A binder at this site on the Caenorhabditis SXP/RAL-2 family protein (an Ani s 5-like cation-binding domain-containing protein) faced a mixed chemical problem. It had to cover aromatic and aliphatic side chains on helices while accommodating nearby acids, amides and loop backbone.

Target sequence: MFKQLVLLSFCAFLAHATMNLPTQEEYDAELKAAGMTQGGIDGLRALSQKFVSQYPIVQANKEASDKFLADYNVEVQNYVKSMSPEDQKVYADSLKKYGLA

Starting nanobody: QVQLVESGGGMVQPGGSLRLSCAASGVTLVMGFSSWVRRAPGKGPEWVSWILGSKGTTSYADSVKGRFTISRDNAKNTLYLQMNSLKPEDTALYYCATFYVTVEGFQRHWGQGTQVTVSS

Structure prediction before any mutation:
């Protein structure tokens, strides 16, 4: 649970093959409609952008990808902890909506 | 239990085209992040393209933009790479790979690769 929650800023879209997973833009709009601040949304988007730009580079090297995923996990966890309690709740509810919590 | 099987590689002249396929079983590709990665002789692995999620957002390495197209057929659970205007520099072993998250953690899978050789 704790590790899955931390890993899910970008990967929140990845758990259920039968769901229509949103685009990043659709997900940002869902978070805004649920009451997340623009600052909270912008930080989650930046983490998602970091993942898609960097993971492919290391994907084929087991040691490098393991380290990247561990470091990314810590970075997401620290970011979520830095959010307001209200933003954290919106994020946690979104994970539950997608079957990730 | 999870298998990714690439096919469609071969020898082709410069300027030619090939279409690679990656048939997946034991995993549903629409769930995740699917990519093509290539390994040229004497070089390390190089990311080529990825496709993400049910909406099919894509990205390409600069070296292949405008020449290669990644796509996915969800009904067949198959990933494709259409390669046009092939160059000798595209010679490599091409792998498909998946990444996704479940409640059990990270899941990563690789195929065995299919060889593409571009030579005059």
């Amino acid at each position: 649970m704790f590790k899955q929650l931390v890993l899910l800023s970008f990967c929140a879209f990845l758990a259920h093959a039968t769901m229509n997973l949103p685009t990043q833009e659709e997900y940002d709009a869902e978070l805004k409609a649920a009451g997340m601040t623009q600052g909270g949304i912008d930080g989650l988007r930046a983490l998602s952008q970091k993942f898609v730009s960097q993971y492919p580079i290391v994907q084929a090297n087991k040691e490098a990808s393991d380290k990247f995923l561990a470091d990314y996990n810590v970075e997401v966890q620290n970011y979520v902890k830095s959010m307001s309690p209200e933003d954290q709740k919106v994020y946690a509810d979104s994970l539950k909506k997608y079957g990730l919590a | 239990q999870v298998q990714l099987v690439e096919s469609g590689g071969g020898m082709v002249q410069p300027g030619g085209s090939l279409r690679l396929s990656c048939a997946a079983s034991g995993v549903t590709l629409v769930m995740g992040f699917s990519s093509w990665v290539r390994r040229a002789p004497g070089k390390g692995p190089e990311w080529v393209s990825w496709i993400l999620g049910s909406k099919g957002t894509t990205s390409y390495a600069d070296s292949v933009k405008g020449r290669f197209t990644i796509s996915r057929d969800n009904a067949k659970n198959t990933l494709y790479l259409q390669m046009n205007s092939l160059k000798p520099e595209d010679t490599a072993l091409y792998y498909c790979a998946t990444f996704y998250v479940t409640v059990e953690g990270f899941q990563r899978h690789w195929g065995q690769g299919t060889q593409v050789t571009v030579s005059s």

All structures and binding outcomes here were predicted by computer, not measured. Numbering runs sequentially along each chain and follows no antibody scheme. Each step made replacements in the parent, the best nanobody up to that point, and residues belong to the binder unless assigned to the target.

## Step 1: Position 52

The replacement was L to Y at position 52 in CDR2, where leucine lay against target F10. Predicted affinity was higher, and the variant became the parent.

Y52 rested on target V52, while F33 shifted from target Y55 and P56 to F51 and V52. V30 also reached target N20, and F99 left target C11. The larger ring may have helped by reseating its neighbours on the nonpolar helix face.

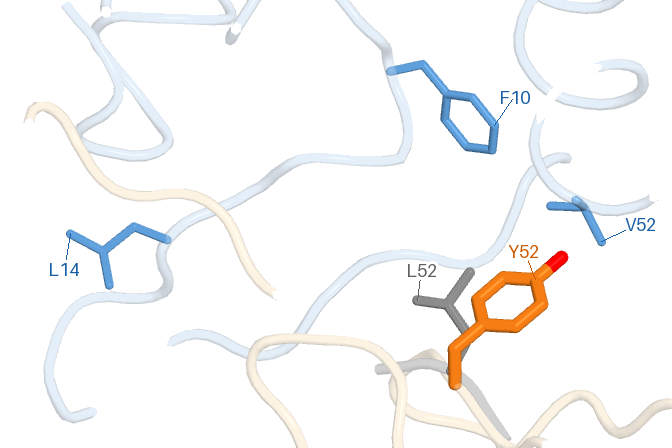
L to Y at position 52, with the old side chain gray, the new one orange, and target F10, L14 and V52 blue. Here and below, any dashes link polar atoms that lie close in one sampled model; the text follows the consensus of the predictions, so the two can differ.

## Step 2: Positions 52 and 54

This step paired Y to F at position 52 with S to M at position 54. Y52 had touched target V52, while S54 met target N20 and hydrogen-bonded to the backbone of target L21. The variant ranked far lower and was dropped. No reliable complex emerged, but removing both hydroxyls plausibly cost polar interactions.

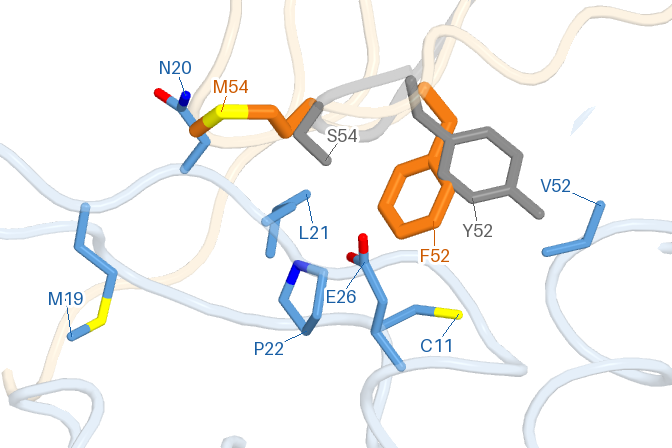
Y to F at 52 and S to M at 54, overlaid on the parent's pose near target N20, L21 and V52.

## Step 3: Positions 53 and 54

G to N at position 53 accompanied S to K at position 54. The glycine had grazed target L21, whose backbone the serine held. Predicted affinity was much lower, so the parent stayed. The binding arrangement was uncertain, though a long lysine may have fitted poorly so close to the target backbone.

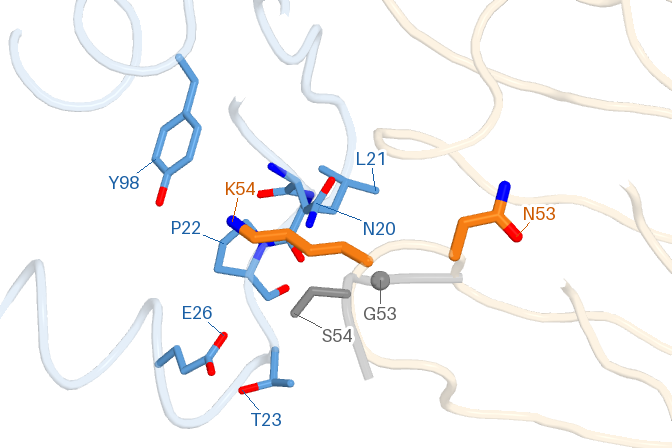
G to N at 53 and S to K at 54, overlaid on the parent's pose near target L21, T23 and E26.

## Step 4: Positions 35 and 105

The replacements were S to L at position 35 in CDR1 and G to Y at position 105 in CDR3. S35 had hydrogen-bonded to target Q59, and G105 brushed target K3. The pair was predicted to impair binding severely and was discarded. It could not be placed reliably. Leucine's inability to supply serine's hydrogen bond was one possible cause, and added bulk at 105 another.

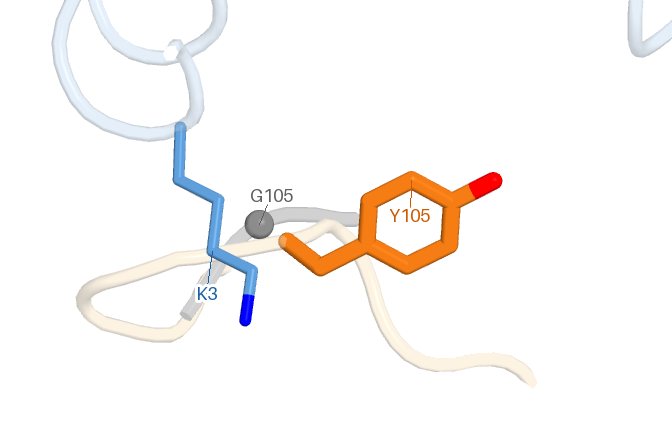
G to Y at 105, overlaid on the parent's pose beside target K3.

## Step 5: Positions 31 and 104

M to L at position 31 came with E to W at position 104. M31 in CDR1 had contacted target L14 and A15, whereas E104 in CDR3 had no consistent partner. This variant ranked well below the parent, which was retained. With no dependable structure, contacts could not explain why.

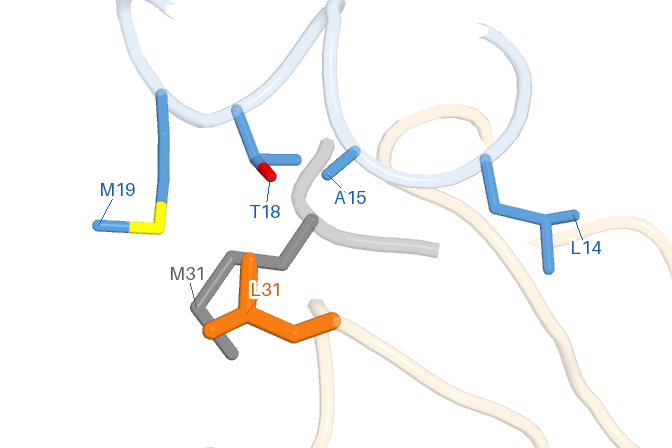
M to L at 31, near target L14 and A15.

## Step 6: Position 106

F to V at position 106 changed a CDR3 residue that leaned on target L69. It was expected to reduce affinity sharply and was not kept. Its new contacts were unresolved, but this single replacement suggested that valine was too short to cover the nonpolar surface under the ring.

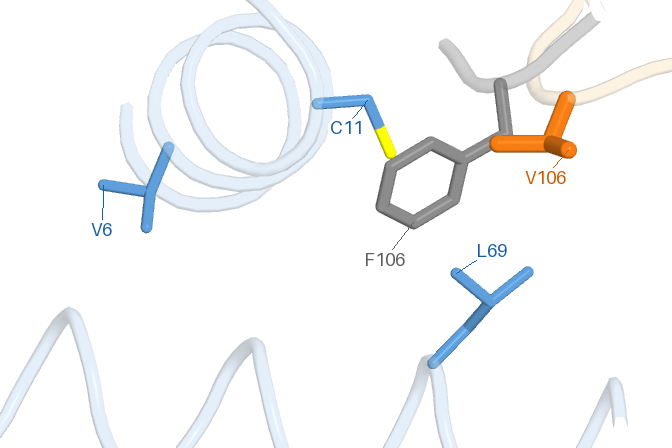
F to V at 106, near target V6, C11 and L69.

## Step 7: Positions 105 and 106

Here G to F at position 105 joined F to L at position 106. G105 had skimmed target K3, and F106 had covered target L69. Predicted affinity was far lower, leaving the parent in place. No trustworthy geometry resulted, but a ring at 105 apparently could not stand in for one at 106.

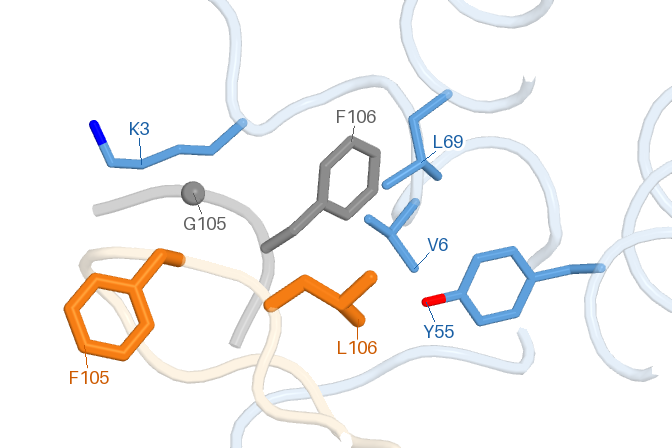
G to F at 105 and F to L at 106, near target K3 and L69.

## Step 8: Positions 31 and 101

This step combined M to L at position 31 and V to L at position 101. M31 had met target L14 and A15, and V101 in CDR3 target L7 and A12. The variant ranked much lower and was set aside. Its placement was unclear. Since both sites stayed nonpolar, shape was a plausible cause.

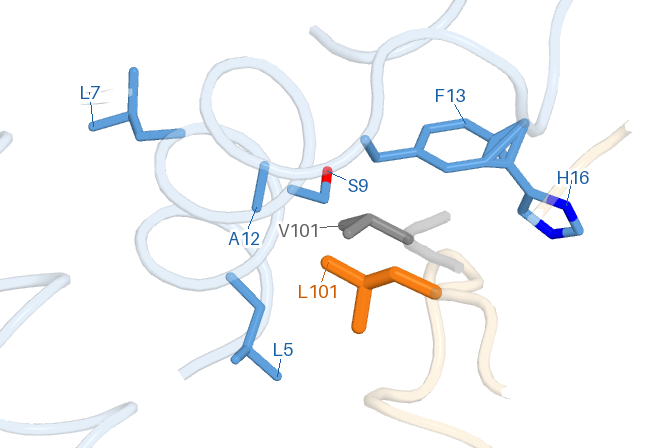
V to L at 101, near target L7, A12 and F13.

## Step 9: Positions 52 and 53

Y to W at position 52 was tried with G to A at position 53. Y52 had sat on target V52, with G53 just reaching target L21. The pair was predicted to impair binding greatly, and the parent stood. No convincing complex was modelled, perhaps because tryptophan outgrew the available space.

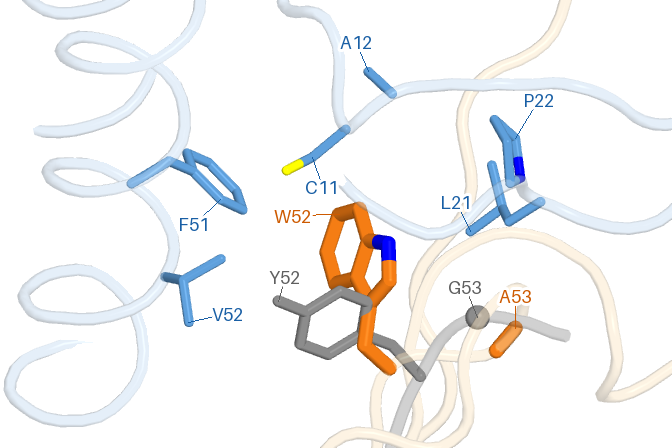
Y to W at 52 and G to A at 53, overlaid on the parent's pose near target L21 and V52.

## Step 10: Positions 53 and 99

G to E at position 53 came with F to L at position 99. G53 had grazed target L21, and F99 in CDR3 lay against target F51, Y55 and L69. The variant ranked higher, and both replacements were carried forward.

E53 touched target T23 and hydrogen-bonded to the backbone of target Q24. L99 kept target F51 and Y55, while F106 gained target F51. The new hydrogen bond, extra room for F106, or both may have helped.

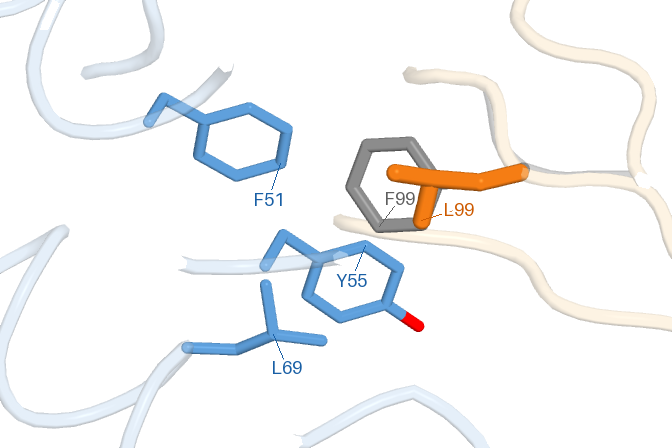
F to L at 99, near target F51, Y55 and L69.

## Step 11: Positions 30 and 108

The replacements were V to Y at position 30 and R to S at position 108. V30 in CDR1 had brushed target L21. R108 in CDR3 had hydrogen-bonded to target S65, formed a salt bridge with target D66 and touched target L69. Predicted affinity was much lower, and neither was kept.

Y30 reached target N20, and V101 gained contacts with target A12 and F13, but S108 only skimmed target Y55. Losing arginine's charge and reach probably outweighed the gains.

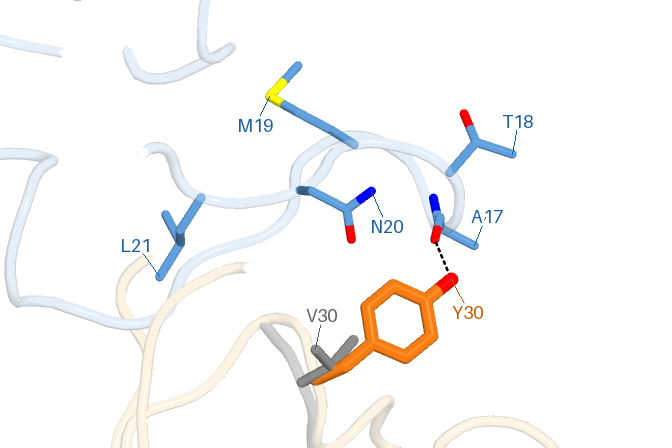
V to Y at 30, near target N20 and L21.

## Step 12: Positions 31 and 54

M to I at position 31 accompanied S to L at position 54. In this parent, M31 touched target L14 and A17, and S54 hydrogen-bonded to the backbone of target L21. The variant ranked lower and was dropped. I31 moved to target L21, while L54 merely grazed target N20 and L21. The lost hydrogen bond likely contributed.

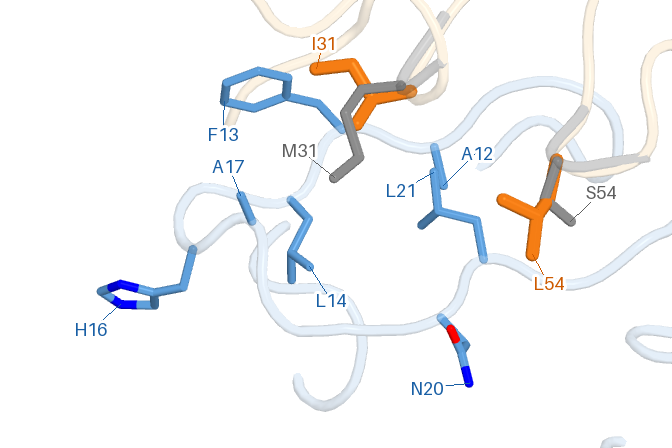
M to I at 31 and S to L at 54, near target L14, A17 and L21.

## Step 13: Positions 52 and 106

This step made Y to F at position 52 and F to Y at position 106. Y52 had contacted target V52, and F106 target F51, L69 and N73. The pair was expected to reduce affinity, so the parent remained. F52 shifted to target L21, Y106 met target V6 and L69, and F33 left target V52. Either hydroxyl change may have altered how the rings sat.

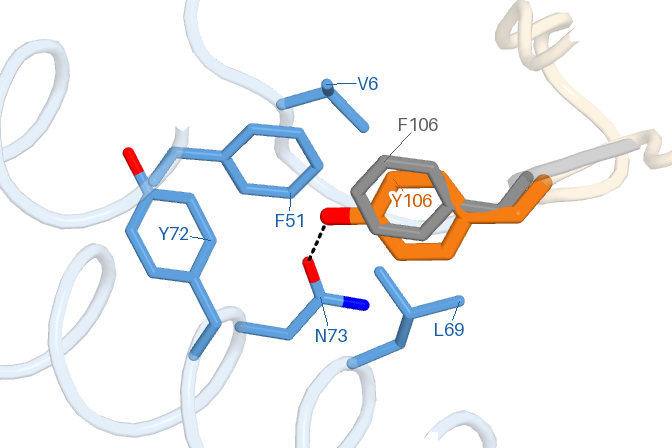
F to Y at 106, near target V6, F51, L69 and N73.

## Step 14: Positions 32 and 99

G to E at position 32 joined L to D at position 99. G32 in CDR1 had no lasting contact, while L99 rested on target F51 and Y55. The variant ranked far lower and was discarded. Its structure was uncertain, but burying a carboxylate against those rings would likely be costly.

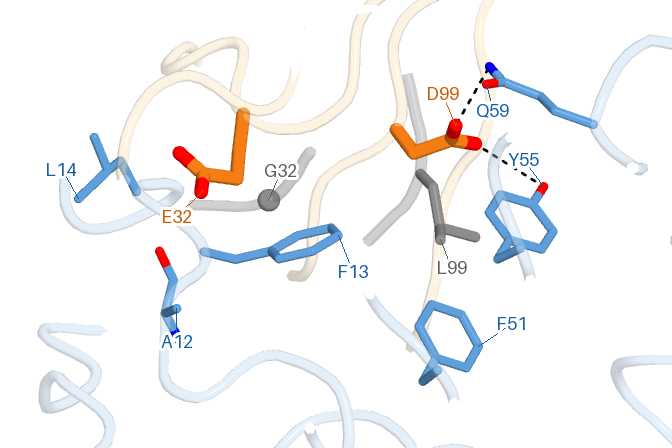
G to E at 32 and L to D at 99, near target F51 and Y55.

## Step 15: Positions 50 and 102

W to T at position 50 was paired with T to Q at position 102. W50 in CDR2 had spanned target V52, Y55 and P56, and T102 in CDR3 brushed target L100. Predicted affinity was far lower than that of the parent, which stayed.

Both new residues made only faint contacts, T50 with target P56 and Q59, and Q102 with target A15 and L100. F33 picked up target Y55 and P56 but apparently could not replace tryptophan's broad surface.

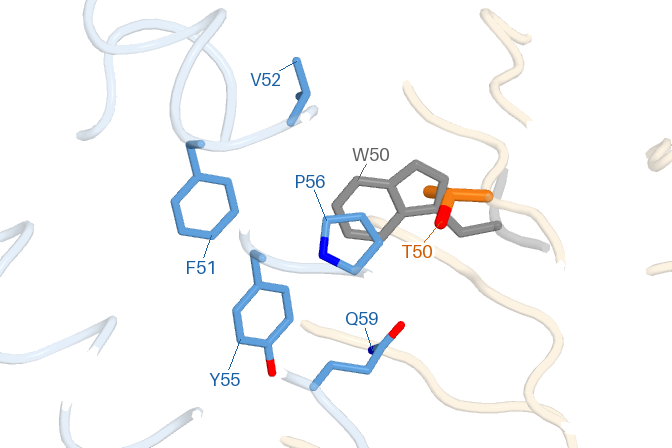
W to T at 50, near target V52, Y55 and P56.

## Step 16: Positions 33 and 108

The replacements were F to Y at position 33 in CDR1 and R to E at position 108. F33 had touched target F10, C11, F51 and V52, while R108 engaged target S65, D66 and L69. They were predicted to impair binding heavily and were dropped. No reliable arrangement emerged. Repulsion between E108 and target D66 was plausible, though the tyrosine's effect could not be separated.

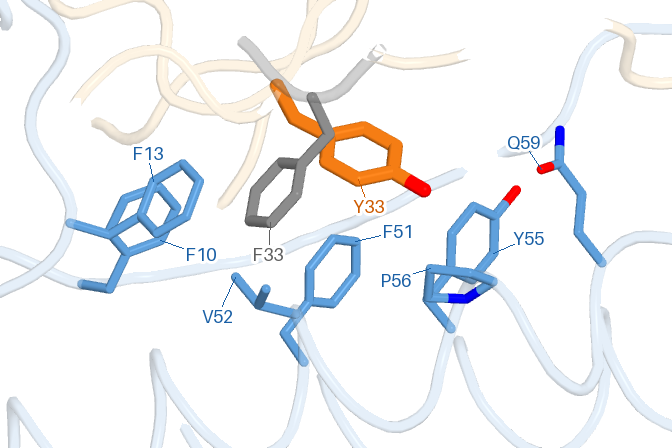
F to Y at 33, near target F10, F51 and V52.

## Step 17: Positions 33 and 53

F to M at position 33 came with E to K at position 53. F33 had met target F10, C11, F51 and V52, and E53 target T23 and Q24. The variant ranked lower and was not retained. M33 lay on target Y55 instead, and K53 scarcely reached target T23 and Q24. Reduced nonpolar coverage or the missing hydrogen bond could account for this.

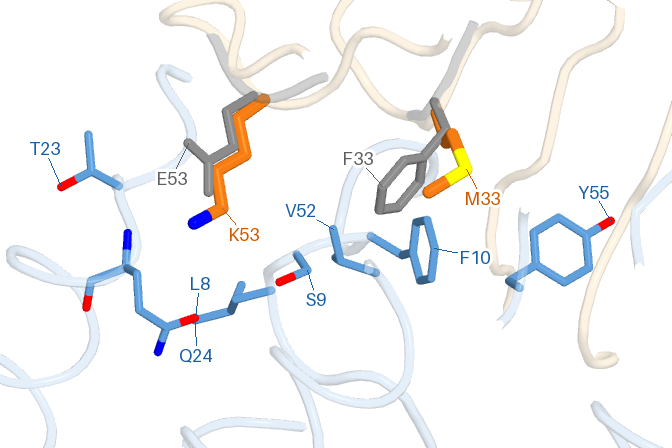
F to M at 33 and E to K at 53, near target T23, Q24 and Y55.

## Step 18: Positions 53 and 99

E to S at position 53 accompanied L to I at position 99. E53 had touched target T23 and hydrogen-bonded to target Q24, while L99 met target F51 and Y55. The pair was expected to enhance affinity and gave the new parent.

S53 kept target T23, and I99 contacted target Y55 and L69. F33 and Y52 both gained target L21, and W50 gained target F51. Closer packing around these rings may have outweighed the lost hydrogen bond.

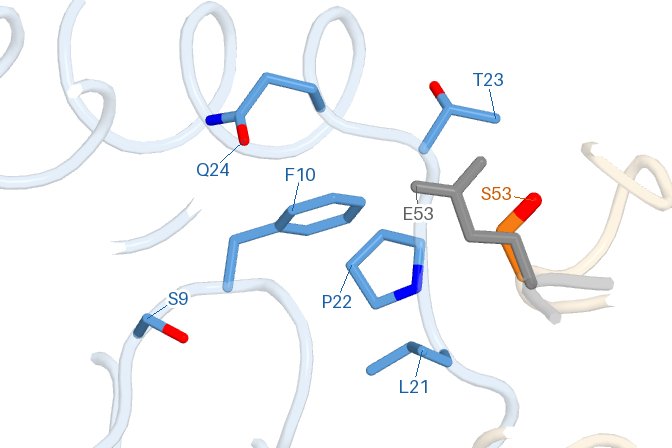
E to S at 53, near target L21, T23 and Q24.

## Step 19: Positions 28 and 33

T to F at position 28 joined F to I at position 33, both in CDR1. T28 had no regular partner, whereas F33 bridged target L21, F51 and V52. Predicted affinity was much lower, and the parent was kept.

F28 also found no partner, and I33 touched target F10 and F51. Hydrogen bonds from V30 to target L21 and from S54 to target E26 disappeared, suggesting that the ring at 33 had supported neighbouring contacts.

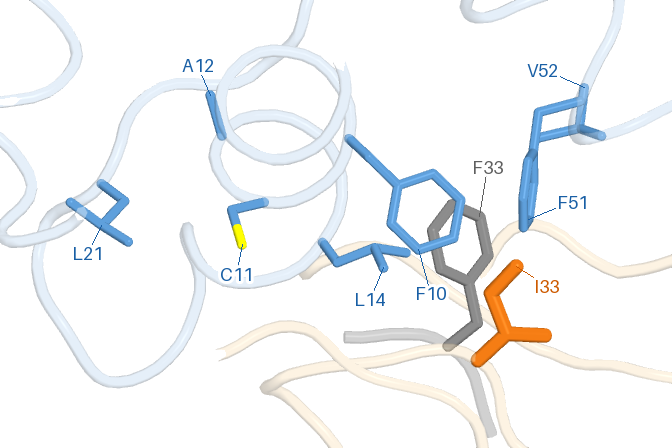
F to I at 33, near target F10, L21, F51 and V52.

## What the predictions favored

The best design came from step 18 and ranked far higher than the start, carrying Y52, S53 and I99.

Final sequence: QVQLVESGGGMVQPGGSLRLSCAASGVTLVMGFSSWVRRAPGKGPEWVSWIYSSKGTTSYADSVKGRFTISRDNAKNTLYLQMNSLKPEDTALYYCATIYVTVEGFQRHWGQGTQVTVSS

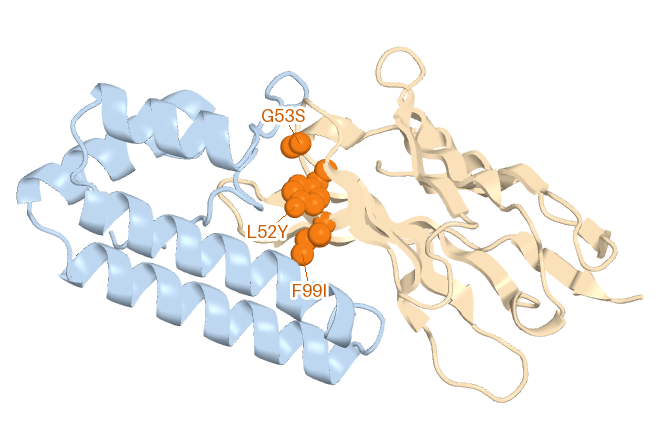
The final complex, with the target pale blue, the binder pale orange and side chains differing from the start as orange spheres.

The predictions favored aromatic side chains over the target's nonpolar helices: F33, W50 and Y52 around target F51, V52, Y55 and P56, and F106 against target L69, Y72 and N73. Position 99 suited a nonpolar residue, with isoleucine in the best combination. Framework P45, W47 and W110 added contacts but were never varied.

Around this core, the favored design placed small polar serines at 53 and 54 beside target L21, T23 and E26, with S35 hydrogen-bonded to target Q59. Positive charges met the acids, R108 at target D66 and the untested K55 at target E26.

The predictions argued against shrinking the core rings, lengthening the side chain at 54, putting an acid at 99, or removing the positive charge at 108. Of these warnings, only the one for F106 rested on a single replacement, and the others were inferred from pairs.